The target is an alpha/beta fold hydrolase from Bacteroidales, or possibly one domain of it.

Target sequence: MLKSVPFHSSSVHFDDLGSGKVIVLLHGYLETMEIWSGFAPELAKTYRVITIDIPGHGKSGKVADTHDMDLMADAVNTVLTFLRIEKCFLVGHSMGGYVSLAFMSKYRYKLLGICLFHATPFADSEEKKANRDREIALIKEGKKDILFNTNIPKGFATDNLEKLSDKVSKAREIAGHNPEDGIIALLEGMKARPDRQNLLKETGLPVLFIIGKKDNYIPFDLIYAVAQRTVTGEILSLENSGHMGFKEEPEMCLNTLNSFVYHL

Starting minibinder, 75 residues: MLAKISPEFIESLIRLARELRRRPPERVRAFVFYDARTGRILGIYLKNLDRDNPFSHDEAMEAARAAYRRFRAAQ

The site lies toward the target's C-terminus. It includes a strand running from G233 to L238, the loops at either end, and helices carrying F220, Y224 and Q228 in one stretch and E251, M252, N255 and T256 in another. All structures and outcomes here are computed predictions, and none comes from an assay.

Each mutant is built on the working design, the best so far, and compared with it. Mutations are always in the binder. We begin with the starting sequence, which has no reliably predicted position on the target.

The first mutant changes I to F at position 44, P to L at 54 and D to N at 58. Its predicted affinity stands below the working design's. The changes fall in the third strand, a loop and the second helix, but neither sequence docks convincingly, so there are no contacts to compare.

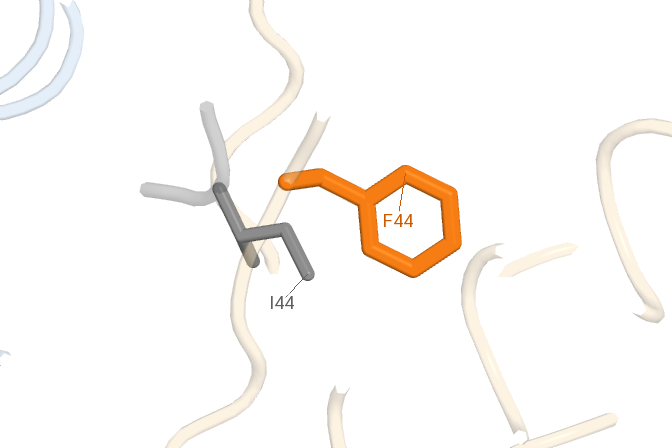
I to F at position 44, with the old side chain gray and the new one orange; target residues, blue in these close-ups, are too distant to appear. In every panel, a dashed line is a polar contact in that particular model; a bond that most other predictions lack is treated as absent in the text.

With L to Y at position 42 and K to R at 47, the binder is predicted to hold the target less firmly. Both mutations enlarge third-strand side chains, and the binding mode remains unresolved.

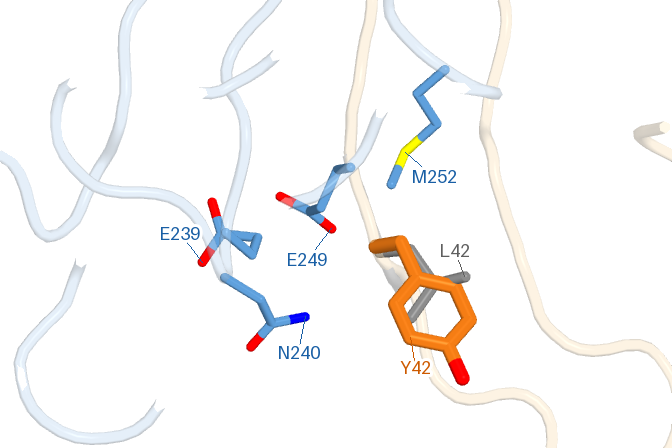
L to Y at position 42, with target E239, N240, E249 and M252.

If we change F to H at position 33 and F to D at 55, the binder is expected to bind worse. Hydrophobic rings in the second strand and a loop become polar groups, though without a trustworthy complex we cannot say why that matters.

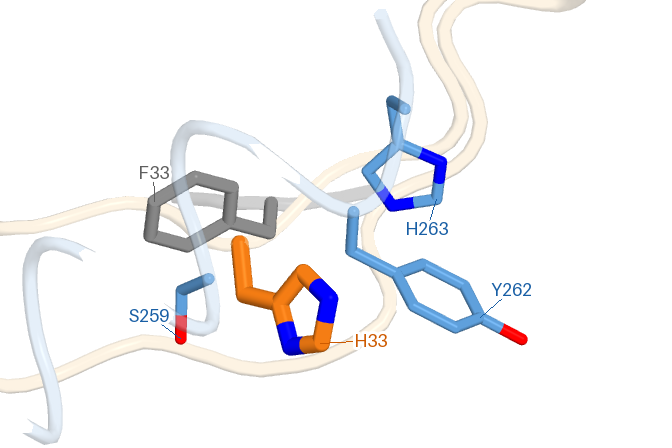
F to H at position 33, with target S259, Y262 and H263.

Computed affinity after L to Q at position 2 and F to Y at 55 falls below the working design's. The first strand and a loop each gain a polar group, and placement is still uncertain.

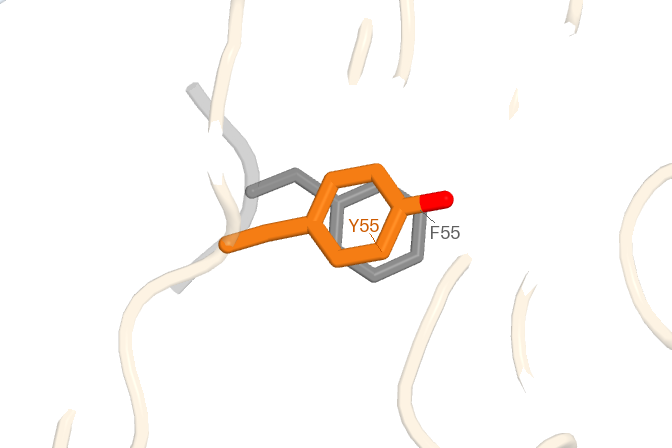
F to Y at position 55, with no target residue near enough to draw.

With L to Q at position 2, F to I at 33 and K to H at 47, the modelled hold is weaker. Each strand carries a mutation, but no dependable interface emerges to explain the result.

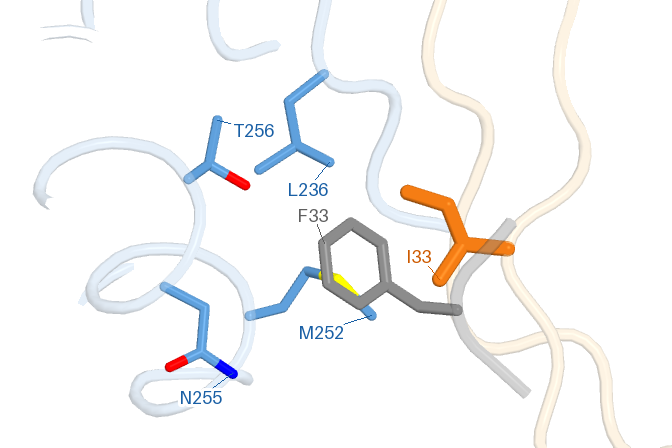
F to I at position 33, with target L236, M252, N255 and T256.

If we change P to E at position 7, S to A at 12 and A to V at 60, the binder is predicted to bind far better. A credible complex now appears. Binder V60, in the second helix, only grazes target Y224, while E7 and A12, in the first, make no lasting contact. Replacing proline and serine may stabilize that helix, but this is inference, and no mutation is tested alone. This mutant becomes the working design.

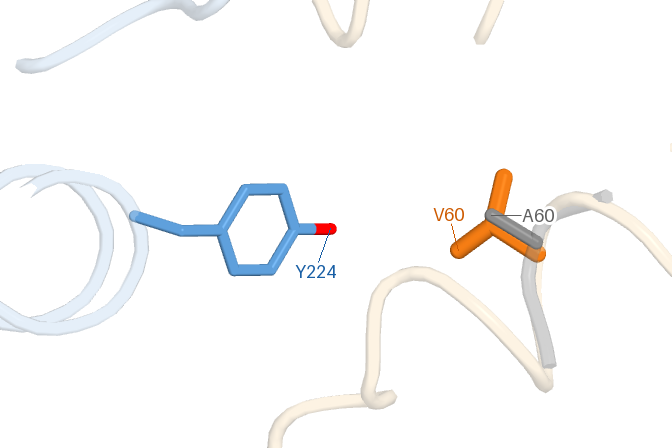
A to V at position 60, with target Y224.

Predicted affinity after G to I at position 43, R to Q at 51 and F to Y at 55 stands far below the working design's. The complex is no longer well defined. Before, binder G43 lay lightly against target S237, E239 and M252, where a branched side chain may not fit. Binder R51 hydrogen-bonded to the backbone of target T230, V231 and G233, which the shorter glutamine may struggle to reach. Binder F55 bonded to target Q228 through its backbone, something tyrosine could also do.

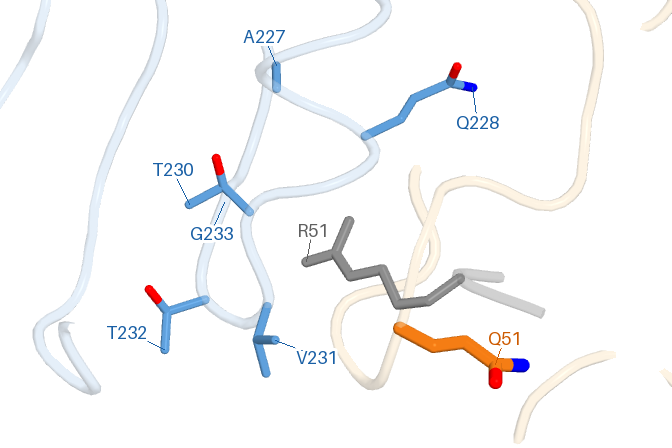
R to Q at position 51, overlaid on the earlier complex, with target Q228, T230, V231 and G233.

With F to H at position 33, A to P at 36 and G to Y at 43, the binder is expected to hold much less firmly. Again it has no reliable placement. Binder F33 had rested against target L236, M252 and N255, a partly hydrophobic patch probably less suited to histidine. Tyrosine may crowd position 43, and proline may distort a loop at a position with no stable target contact.

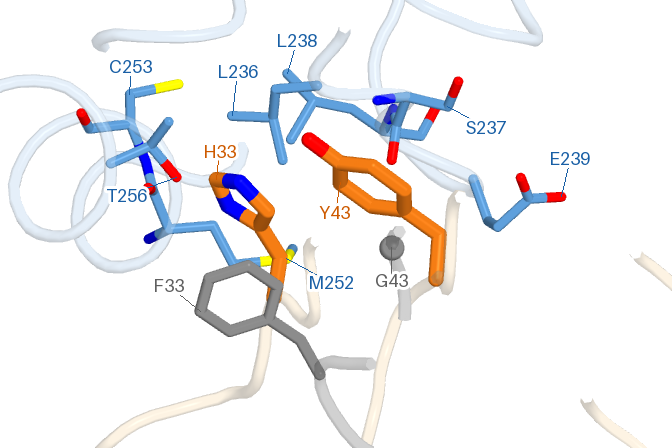
F to H at position 33 and G to Y at 43, overlaid on the earlier complex, with target L236, S237, E239 and M252.

If we change I to L at position 5, E to R at 19 and R to N at 27, predicted binding is far better. None of these positions contacts the target consistently, before or after. Elsewhere, binder L2 gains packing against target M252, binder K4 a hydrogen bond to target N255, and binder R29 a salt bridge to target E234, while binder L49 leaves target Q228 and I235. The effect seems indirect, perhaps a change in how the binder sits. All three mutations enter the working design.

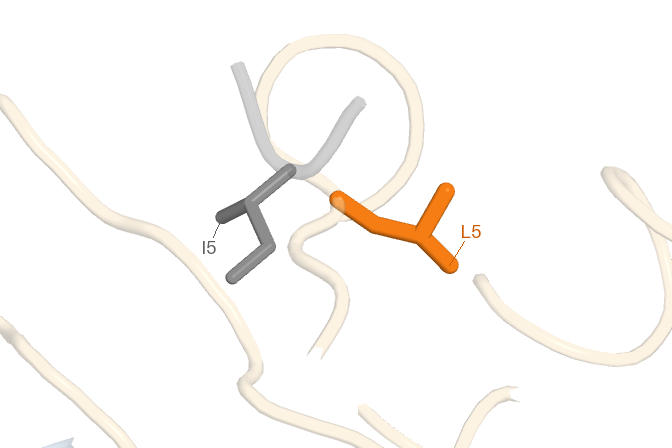
I to L at position 5, with no target residue near enough to draw.

Modelled affinity after K to N at position 4, I to N at 41 and R to M at 51 stands far below the working design's. Binder position 4 loses its hydrogen bond to target N255, and position 41 keeps only a glancing contact with target E239. Binder M51 still lies against target V231 but cannot donate arginine's hydrogen bonds to the target backbone. The binder shifts, also losing its L2 packing and R29 salt bridge.

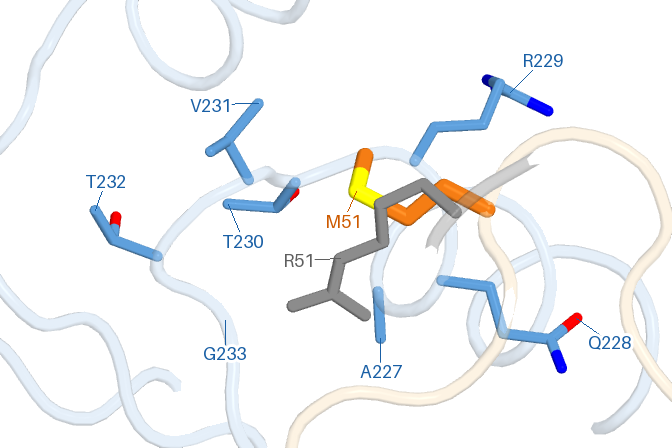
R to M at position 51, with target Q228, R229, T230 and V231.

With L to I at position 2, L to M at 42 and K to V at 47, the predicted hold is much weaker. No clear binding mode survives. Both binder leucines had touched target M252, and L42 also paired its backbone with target E239. Their replacements remain hydrophobic, so shape may matter. Valine also removes the long, positive side chain that lay against target E234.

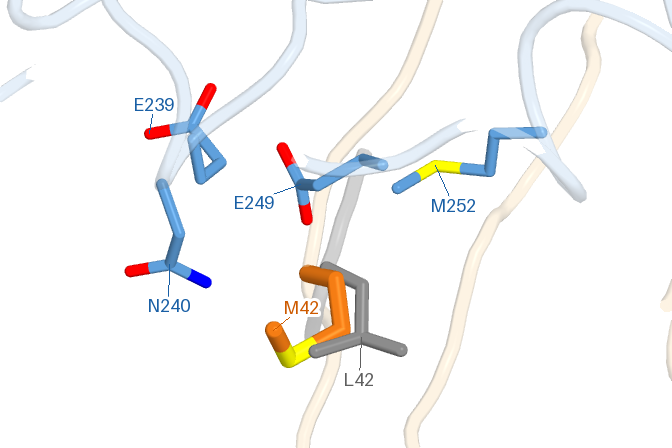
L to M at position 42, overlaid on the earlier complex, with target E239, N240, E249 and M252.

If we change G to N at position 43, I to V at 44 and Y to F at 45, the binder is expected to bind far worse. Binder V44 keeps the backbone bond to target S237, but F45 lacks the hydroxyl that bonded to target E234. Binder N43 now presses against target L238 and M252, while binder L2 and K4 lose their contacts. One reading is that a side chain at 43 pushes the first strand off the target.

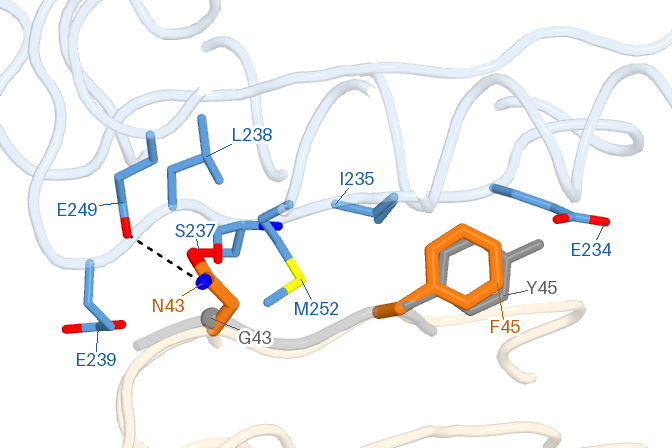
Y to F at position 45 and G to N at 43, with target E234, I235, L238 and M252.

Computed affinity after L to M at position 2 and P to A at 54 lies far below the working design's. Binder M2 does not keep leucine's packing on target E251 and M252, and A54 only brushes target Q228, where proline had nestled. Binder K4 and F33 lose target N255, and the R29 salt bridge goes. Both replacements are more flexible, which may loosen the fit.

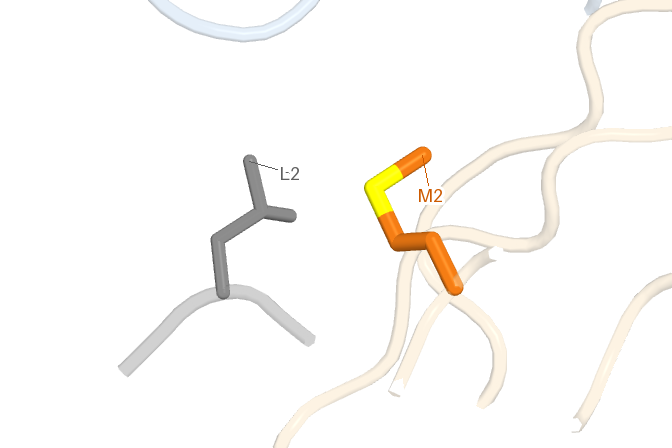
L to M at position 2, with no target residue near enough to draw.

With L to E at position 2, L to V at 42 and M to I at 61, the modelled hold is far weaker. The docking becomes uncertain. Glutamate brings negative charge to where leucine met target E251, inviting repulsion. Valine may fall short of target M252, and isoleucine may not reproduce binder M61's packing against target E239.

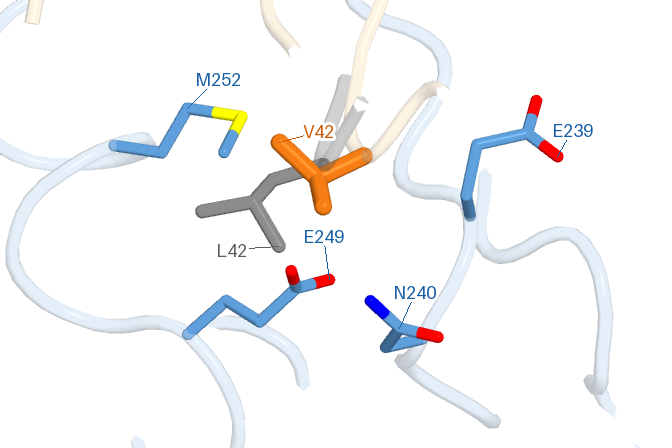
L to V at position 42, with target E239, N240, E249 and M252.

If we change I to V at position 44 and R to E at 51, predicted binding is far worse. No dependable complex forms. Valine at 44 preserved its backbone bond earlier, so suspicion falls on position 51, although neither mutation is isolated. Glutamate cannot donate hydrogen bonds to the target's backbone carbonyls around T230.

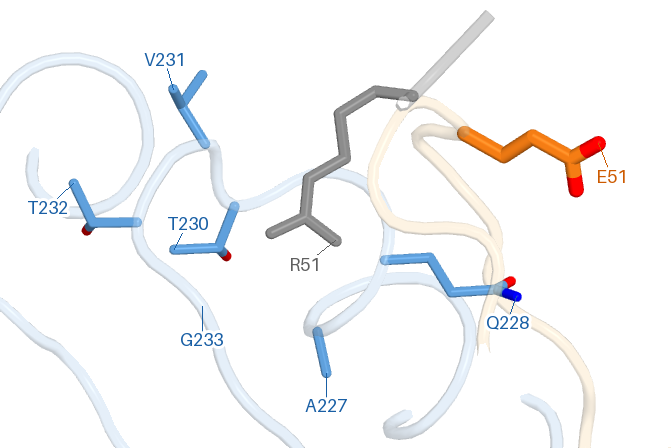
R to E at position 51, overlaid on the earlier complex, with target Q228, T230, V231 and G233.

Predicted affinity after E to Q at position 26 and H to F at 57 stands above the working design's. Loop position 26 has no lasting target contact either way. Binder F57 gives up histidine's hydrogen bond to target E239, keeps the packing against target K213, F220 and Y224, and adds S237. A nonpolar ring plausibly suits this aromatic pocket. Binder L46 gains target Y224 and I235, and the F55 backbone bonds to Y224, while the R29 salt bridge and P54 packing disappear. Both mutations are carried forward.

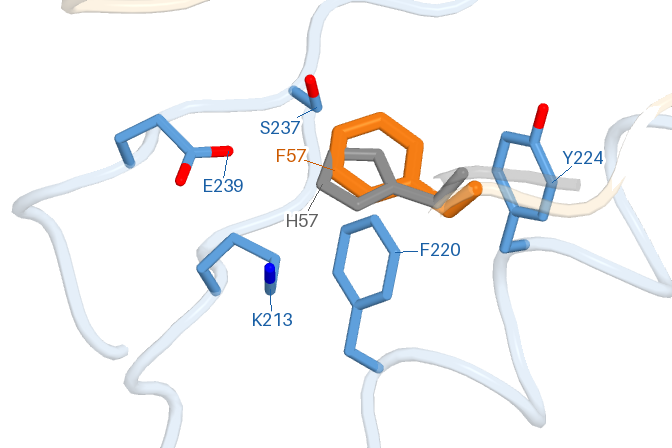
H to F at position 57, with target K213, F220, Y224, S237 and E239.

With F to Y at position 33 and Y to K at 45, the binder is expected to hold much less firmly. Binder Y33 retains its contacts with target L236 and M252. Binder K45 forms a salt bridge with target E234, but binder K47 loses its own, so the bridge merely changes hands. Positions 45 and 46 both lose target I235, and binder K4 loses target N255. Charge seems a poor substitute for the tyrosine ring.

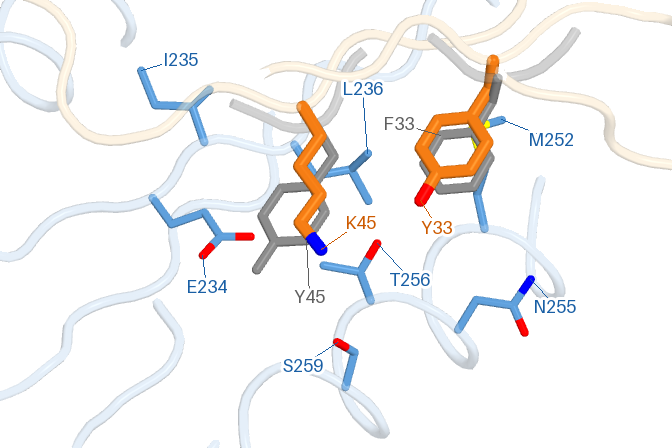
Y to K at position 45 and F to Y at 33, with target E234, I235, L236, M252 and T256.

If we change L to I at position 42, S to Y at 56 and F to L at 57, the binder is predicted to bind far worse. Binder I42 keeps leucine's contacts, and position 56 still only skims target Y224. Binder L57 retains target F220 and Y224 but loses K213 and S237, and binder L46 loses target I235. Leucine probably underfills the pocket, though the other mutations may contribute.

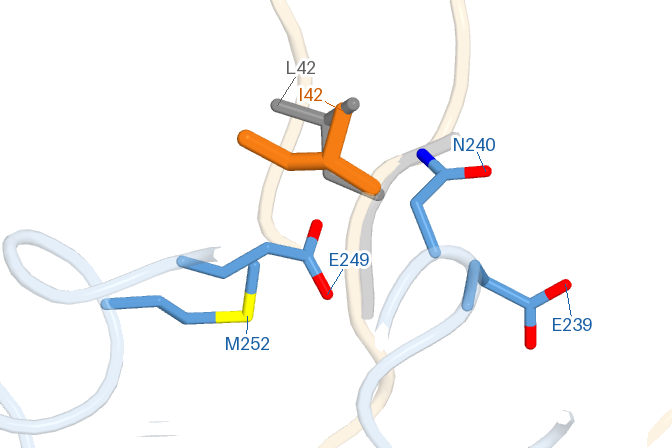
L to I at position 42, with target E239, N240, E249 and M252.

The best design overall is therefore the working design that acquired Q26 and F57, on top of L5, E7, A12, R19, N27 and V60. It has a confidently modelled interface and is predicted to bind far better than the start.

Final sequence: MLAKLSEEFIEALIRLARRLRRRPPQNVRAFVFYDARTGRILGIYLKNLDRDNPFSFDEVMEAARAAYRRFRAAQ

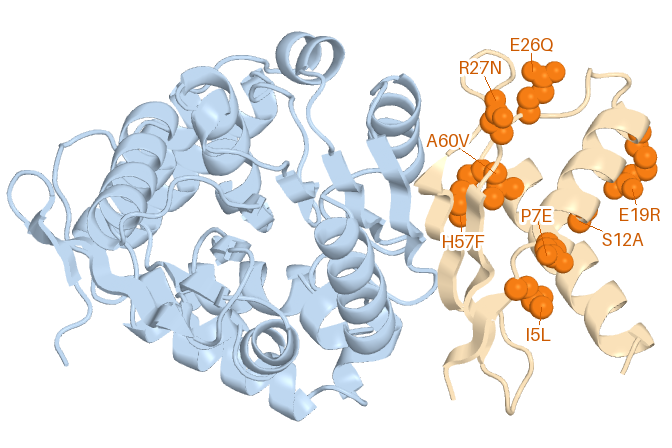
The final complex, with the target pale blue, the binder pale orange and side chains that differ from the start as orange spheres.

What does this target want? The predictions favor a binder strand paired with the target's, with backbone bonds from binder L42, I44 and L46 to target E239, S237 and I235. They favor glycine at binder position 43, since every mutant with a side chain there is predicted to bind much worse. Around target M252 they favor hydrophobic packing from binder L2, F33 and L42, with K4 bonding to target N255 nearby.

Target E234 appears best served by binder Y45, offering a ring and a hydroxyl, together with positive K47. The target loop around V231 suits a long hydrogen-bond donor, binder R51. Target F220 and Y224 suit a nonpolar aromatic ring at binder position 57, supported by L46 and the F55 backbone, while binder M61 covers target E239.

The predictions argue against bulk at binder position 43, negative charge at 2 or 51, and removing the rings at 45 or 57, and they suggest caution even with conservative swaps at 2 and 42. Because every mutant combines mutations, these preferences are inferences. Positions away from the interface also deserve attention, since the largest predicted gains come with mutations that make little or no target contact.